The target was an anti-sigma factor antagonist from Bacillota, possibly a single domain of it.

Target sequence: MSFQIEKFIEDKKVRIVPVGDLDIVNSKGFKDEVLKLMDENQEILIDGEKLDYMDSTGLGVLISLYKKAKSTNSKLRLTKLKPNIYKLLDITGLNNVFEII

Starting nanobody binder, numbered sequentially along the chain: QVQLVETGGGLVQAGGSLRLSCAASGNNSGPNIMGWFRQAPGKQRELVAAIVDSDVEIYADSVKGRFTISRDNTKGSVYLQMNSLKPEDTAVYYCAAFAIRPRHDIKTYWGRGTQVTVSS

In silico complex, binder last:
């Protein structure tokens, strides 16, 4: 299955749904797409409902996006994380860095 | 199979500096994520700083601008430069390493910790 990004835009708020695995193959493309959306929107919600797996490359992308959002006073939030993804954030203490709703 | 040993802790006056070192040894390819955590008495262990792969760094808001994490991939070592120390930074500091393996298996390694005490 190929990786895909679903986007739902309303009033400068964007819900972004990565579909599949966030790894070295697709992490740059995902990062670039979210960065474009951050340039035009104040609130970004990454919805993990269809995110099956994330390795360290994907985690690095999420950290980079968080740092960008802080630098531009954009809000970045994560939601609907599957147990394996949430466990990675919890174990590494990044659940206290990211805003997870 | 990875062993982590912290050095460099101690007693320092407020405004001072310390450099923590963490030596990693073992027979695995290096962990994807390495970092520093701290735990003060009566508090939960909290992330201080981490480095993902070799170049993506993240810091807790409370230490941003004062602490710097770095990694020597040749030696498998990670460091924490702590400047402008405050009494609130007093804690046991732990080195940690995380390896994300296939099938969502996350291997976690912790050092024994080193005490940092910042006097006012």

All structures and changes in binding were computed by a model that judged predicted interfaces, and none was measured.

The binder edits F98→L and R101→I, both in CDR3, were a probable large impairment. In the parent sequence, F98 had rested against helical I91 and T92 of the target, while R101 only grazed the target's Y53. The mutant could not be placed with confidence. Losing the broad aromatic face may have mattered, but the two edits were not separated.

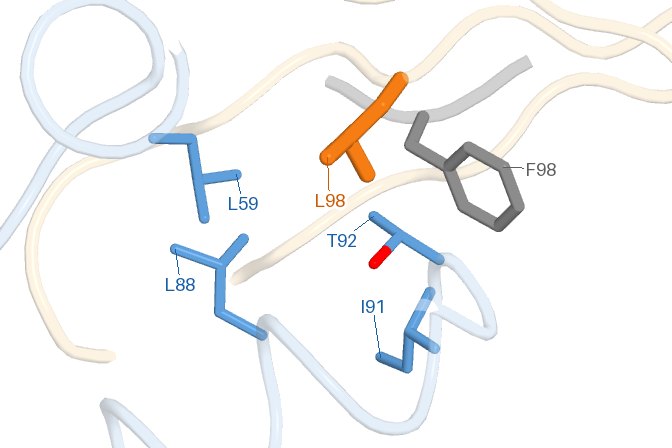
Binder F98→L beside target L59, L88, I91 and T92, with the old side chain gray, the new one orange and the target's residues blue. Only one of the repeated predictions is pictured each time, with dashes for its possible hydrogen bonds; the text follows the consensus of the predictions, so the two can differ.

In the mutant carrying D53→E and F98→Y, predicted binding was weaker than in the parent sequence. The longer CDR2 side chain kept its hydrogen bond to target S56 and reached T57, and the tyrosine added a hydrogen bond to the backbone of target I91. However, the binder's framework residue L47 lost target G93 and L94. The new contacts apparently did not repay that loss.

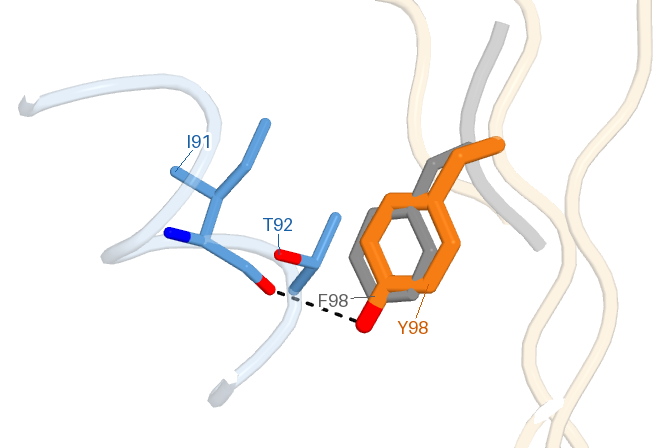
Binder F98→Y beside target I91 and T92.

The binder was altered by F98→L and H104→F, and its predicted grip was greatly loosened. H104 in CDR3 had lain against target Y53 and N84, forming a hydrogen bond with the latter that a phenylalanine side chain cannot make. No reliable pose emerged, and the shrinking of F98 could equally have been responsible.

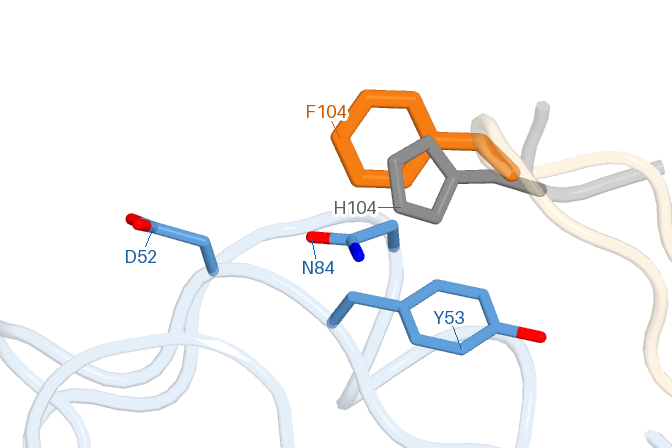
Binder H104→F near target D52, Y53 and N84.

The pair F98→W and I106→E gave a loss in predicted affinity. I106 in CDR3 had covered the target's hydrophobic L88 and I91. In a shifted pose, the glutamate instead met target D55 and S56, bonding to the S56 backbone, while the tryptophan kept T92 and exchanged I91 for L59. Binder N32 gained hydrogen bonds to target S56, but binder D53 lost its own. A charge probably suited the nonpolar patch poorly, though the larger ring may also have moved the binder.

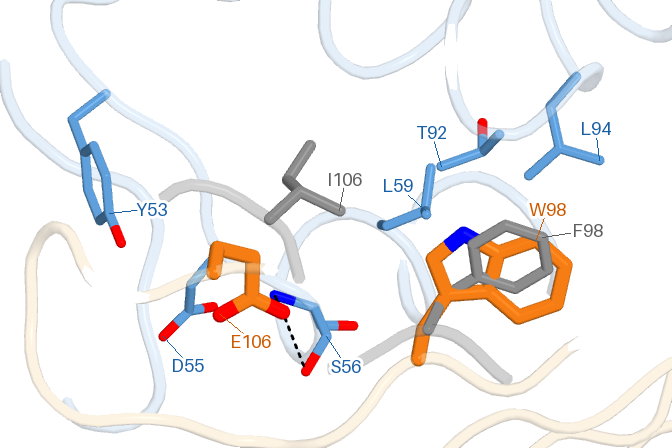
Binder I106→E and F98→W near target Y53, D55, S56, L59, T92 and L94, with the old binder laid onto the new pose.

With I33→V, F98→Y and I106→F, predicted binding moved sharply downward. The edits shortened the CDR1 side chain touching target L59 and enlarged both residues facing target I91. Crowding was one possible cause, but the model found no dependable arrangement in which to check it.

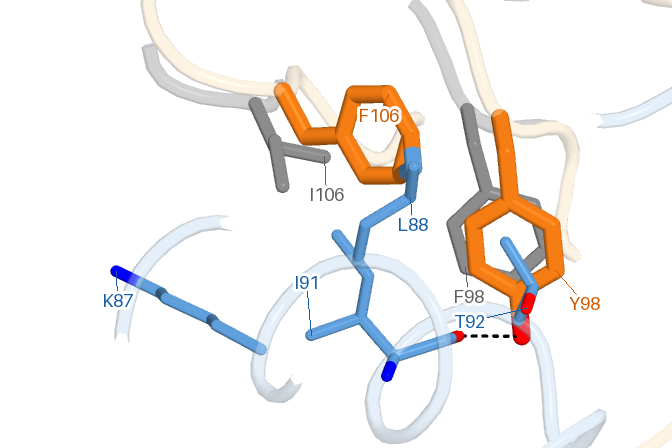
Binder I106→F and F98→Y near target K87, L88, I91 and T92.

The mutant with E57→K and R101→S was classed as strongly affinity-reducing in the prediction. E57 in CDR2 had made a backbone hydrogen bond with target K67, and R101 had hardly met the target. The pose became uncertain. Lysine retains the same backbone, so repulsion from K67 was a plausible, though unisolated, explanation.

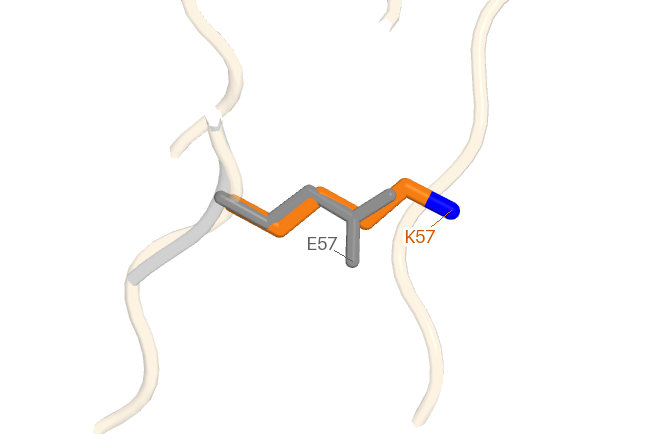
Binder E57→K, with the mutant laid onto the earlier design's pose.

Together, V56→I, F98→A and T108→I were a probable severe impairment. V56 in CDR2 had fitted against G60 and I63 on a target helix, whereas T108 in CDR3 only brushed target I91. The mutant added bulk at both sites and removed the ring covering target I91 and T92. With no trustworthy pose, the blame could not be divided.

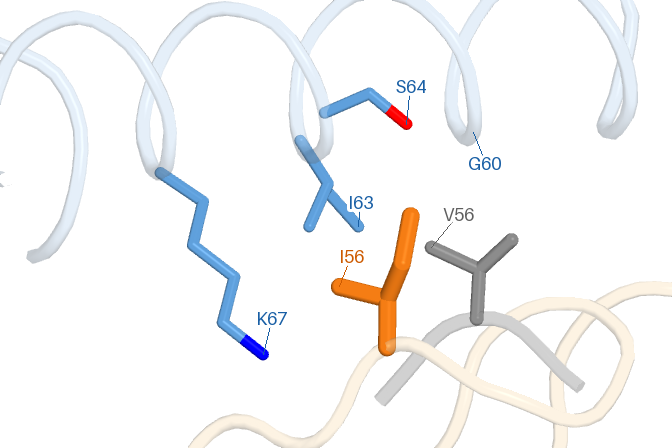
Binder V56→I beside target G60, I63, S64 and K67.

In the mutant with D53→N and H104→N, predicted binding was stronger than in the parent sequence. Binder N53 kept the hydrogen bond to target S56 and added one to its backbone. N104 still bonded to target N84, although it left target Y53, and binder L47 lost target L94. An amide can both donate and accept hydrogen bonds, which may have suited these polar sites. Both edits entered the parent sequence.

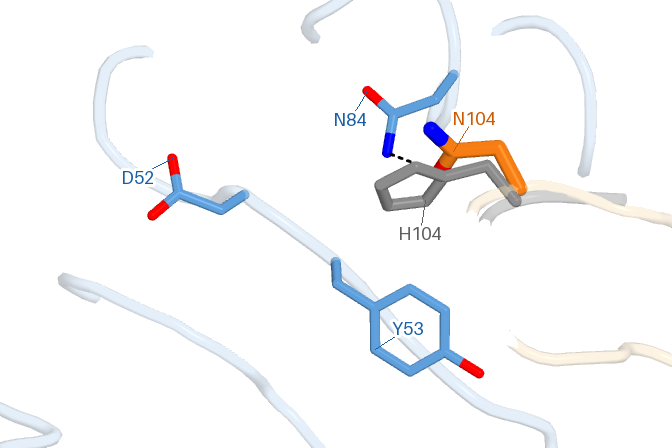
Binder H104→N near target D52, Y53 and N84.

The binder was next altered by N32→D, I58→A and I106→V, and its modelled grip was tightened. D32 in CDR1 added a hydrogen bond to an existing contact with target S56. A58 in CDR2 kept target I63 and V97 but gave up Y66 and L94, while V106 still covered target L88 and I91. Elsewhere, binder L47 regained target L94, and N104 reached target Y53 and bonded to the M54 backbone. The smaller side chains may have let the surfaces settle together. All three edits were carried forward.

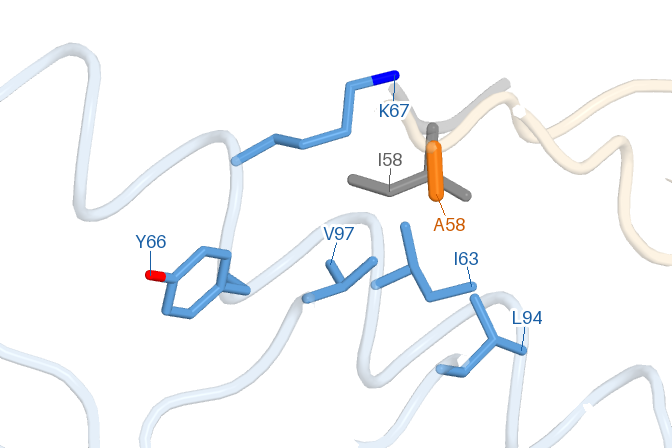
Binder I58→A near target I63, Y66, K67, L94 and V97.

The combination of N53→G, V56→I and T108→L brought a large loss in predicted affinity. Glycine removed the amide that had bonded to target S56, and the other edits added bulk opposite target G60 and near I91. The complex could not be modelled reliably. Since a glycine on a helix invites a close approach, isoleucine may have been too large opposite G60.

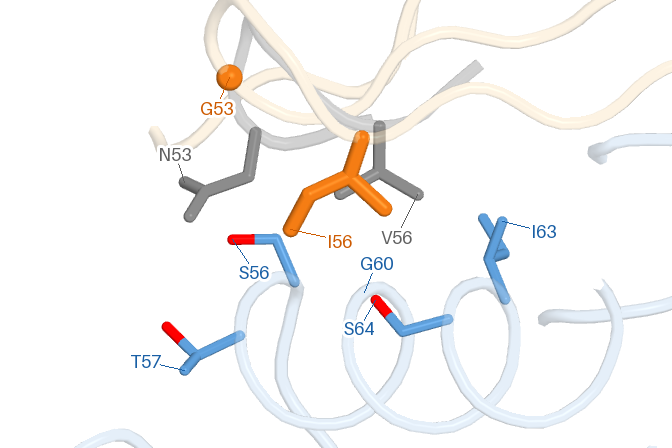
Binder V56→I and N53→G near target S56, T57, G60, I63 and S64.

With I33→W and V52→I, predicted binding fell steeply. Binder I33 had touched target L59, and V52 in CDR2 had by now nestled against target S56, L59 and I63. Enlarging both probably overfilled the space along this helix, although no convincing pose was available to confirm it.

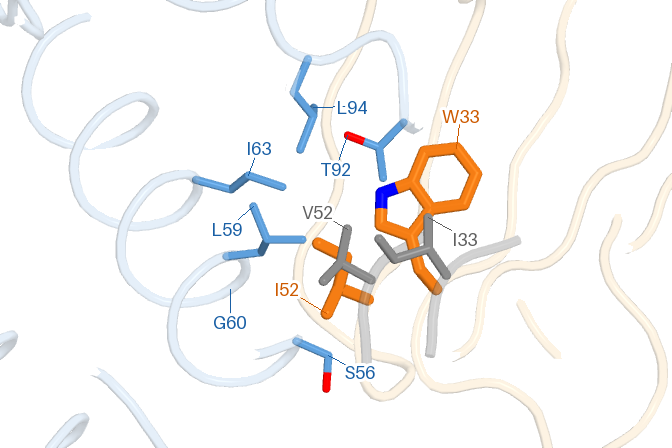
Binder V52→I and I33→W near target S56, L59, G60, I63, T92 and L94.

The mutant with N53→S, P102→N and N104→Y was classed as about affinity-neutral in the prediction. Serine preserved a hydrogen bond to target S56, and CDR3 position 102 still only skimmed target Y53. Y104 made no lasting contact, and binder V52 lost target S56 and I63. In possible compensation, binder I100 and R103 met target Y53, and R103 formed a salt bridge with target D21. The parent sequence was retained.

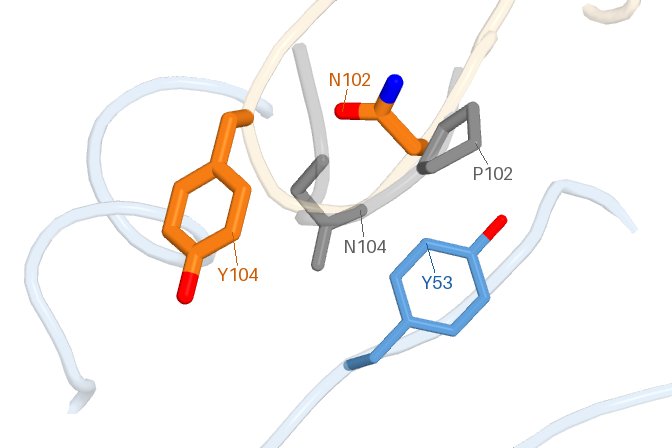
Binder N104→Y and P102→N near target Y53, with the old binder laid onto the new pose.

The edits I33→E, N53→H and R103→S were a probable major impairment. They placed a charge where the binder had touched target L59, put a ring beside target S56, and shortened a CDR3 residue that barely reached target Y53 and N84. Either of the first two could have disturbed the fit, but the pose was too uncertain to tell.

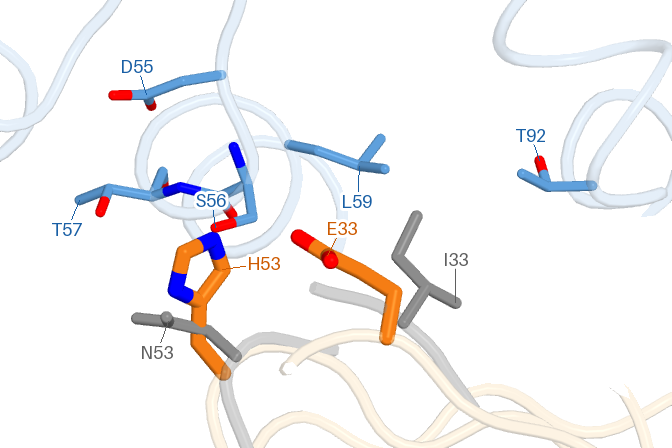
Binder N53→H and I33→E near target D55, S56, T57, L59 and T92, with the mutant laid onto the earlier design's pose.

In the mutant with N53→Y and R103→H, predicted binding was far weaker than in the parent sequence. Again no firm placement was found. Because R103 had been marginal to the interface, the likelier cause was a bulky ring replacing the compact amide at target S56.

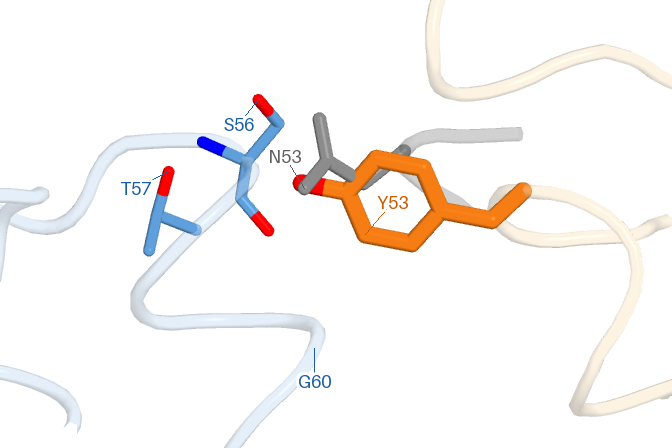
Binder N53→Y beside target S56, T57 and G60.

The binder was altered by D32→Y, E57→Q and N104→S, and its computed grip was much loosened. Q57 added a hydrogen bond to target K67, but neither Y32 nor S104 held a steady contact. Their bonds to target S56, M54 and N84 disappeared, as did the bond from binder N53 to target S56. The added bond apparently could not replace this polar network.

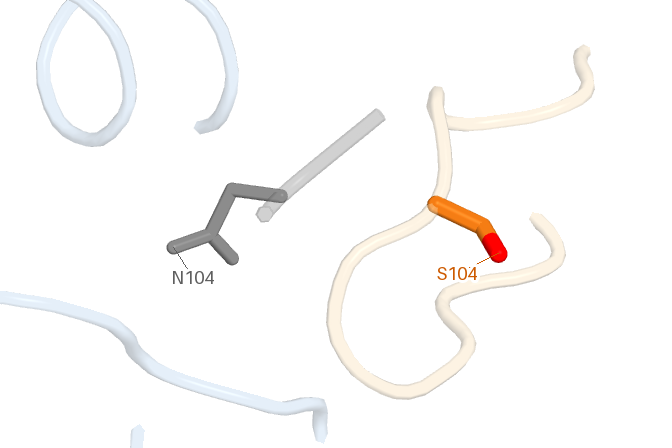
Binder N104→S, with the old binder laid onto the new pose.

The pair R101→L and T108→S gave a gain in predicted affinity. These positions barely reached target Y53 and I91, respectively, before or after the edits, so their own contacts did not explain the result. Binder D105, however, gained a salt bridge with target K87, perhaps through an indirect effect on the shape or charge of CDR3. Both edits joined the parent sequence.

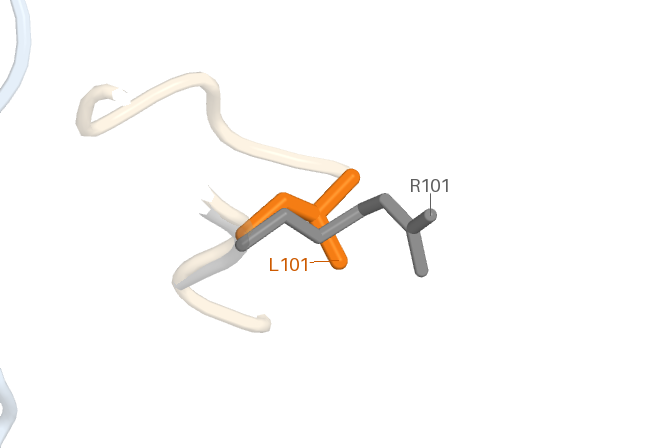
Binder R101→L in close-up.

With N28→I, V56→T and K107→R, predicted binding moved in neither direction appreciably. Positions 28 in CDR1 and 107 in CDR3 remained without steady contacts. Threonine, which is close to valine in shape, preserved the fit against target G60 and I63. New contacts from binder I33 to target T92 and from framework F37 to target G93 brought no evident advantage, and the edits were not kept.

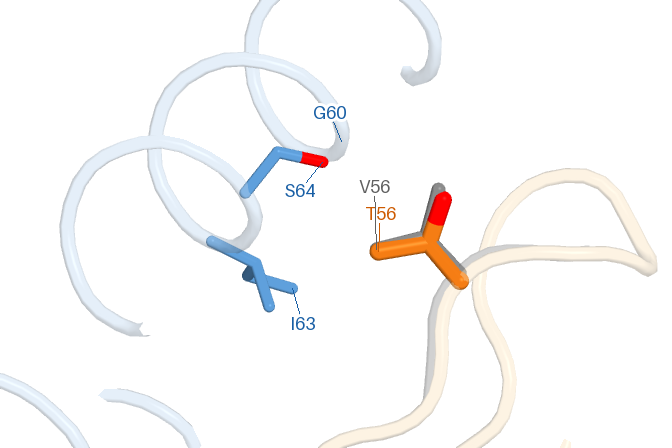
Binder V56→T beside target G60, I63 and S64.

The mutant with S54→G and V56→T was classed as roughly affinity-neutral in the prediction. CDR2 position 54 had no stable contact in either form, T56 again lay against target G60 and I63, and binder I33 again reached target T92. Size thus seemed to matter more than polarity at binder position 56. The parent sequence stood.

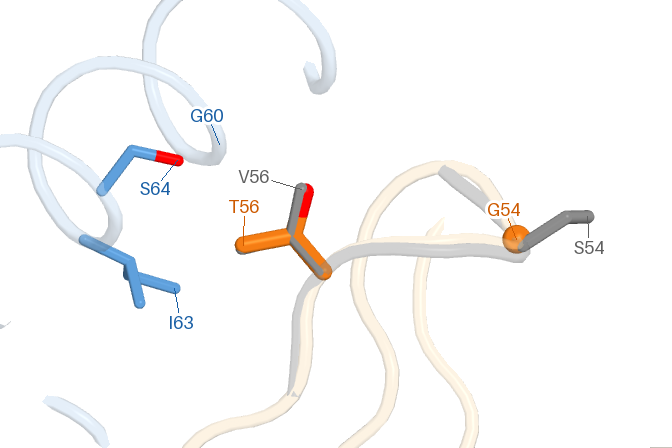
Binder V56→T and S54→G near target G60, I63 and S64.

The best design carried N32→D, D53→N, I58→A, R101→L, H104→N, I106→V and T108→S. Its interface was modelled with confidence, and its predicted binding was far better than that of the starting binder.

Final sequence: QVQLVETGGGLVQAGGSLRLSCAASGNNSGPDIMGWFRQAPGKQRELVAAIVNSDVEAYADSVKGRFTISRDNTKGSVYLQMNSLKPEDTAVYYCAAFAILPRNDVKSYWGRGTQVTVSS

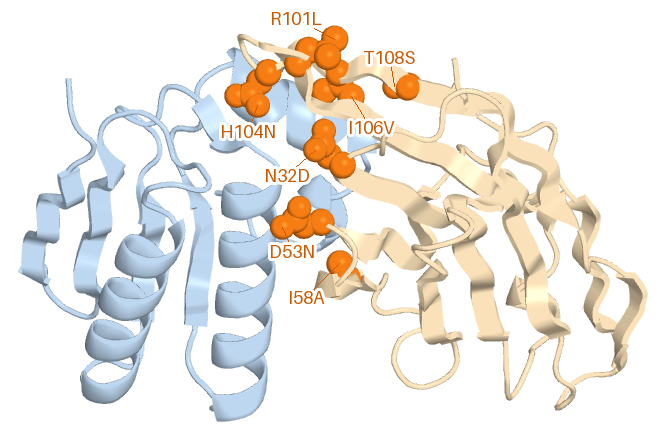
The whole final complex, with the target pale blue, the binder pale orange and the side chains that differ from the start as orange spheres.

Because edits always came in groups, the preferences at single positions remained inferences. The predictions favored covering the target's helical surface with modestly sized nonpolar side chains: binder I33 on target L59, V52 and A58 on target I63, and I100 and V106 on target L88. Binder position 56, opposite target G60, suited valine or threonine. Phenylalanine at binder position 98 covered target I91 and T92, and every mutant that replaced it fared worse. Framework F37 and L47 extended this cover across target T92, G93 and L94.

At the polar sites, the predictions favored compact hydrogen-bonding groups, with binder D32 and N53 engaging target S56, and binder N104 engaging target N84 and the M54 backbone. Serine at 53 and tyrosine at 104 were tolerated together in a mutant that found other contacts. Binder E57 held target K67 through a backbone hydrogen bond, and binder D105 paired with target K87.

The predictions disfavored mutants with rings at binder positions 32 or 53, extra bulk at 33, 52, 56 or 106, a negative charge at 33 or 106, or lysine at 57. Added contacts alone did not ensure a predicted gain, and the favored design paired a close nonpolar fit with short polar side chains that reached their partners.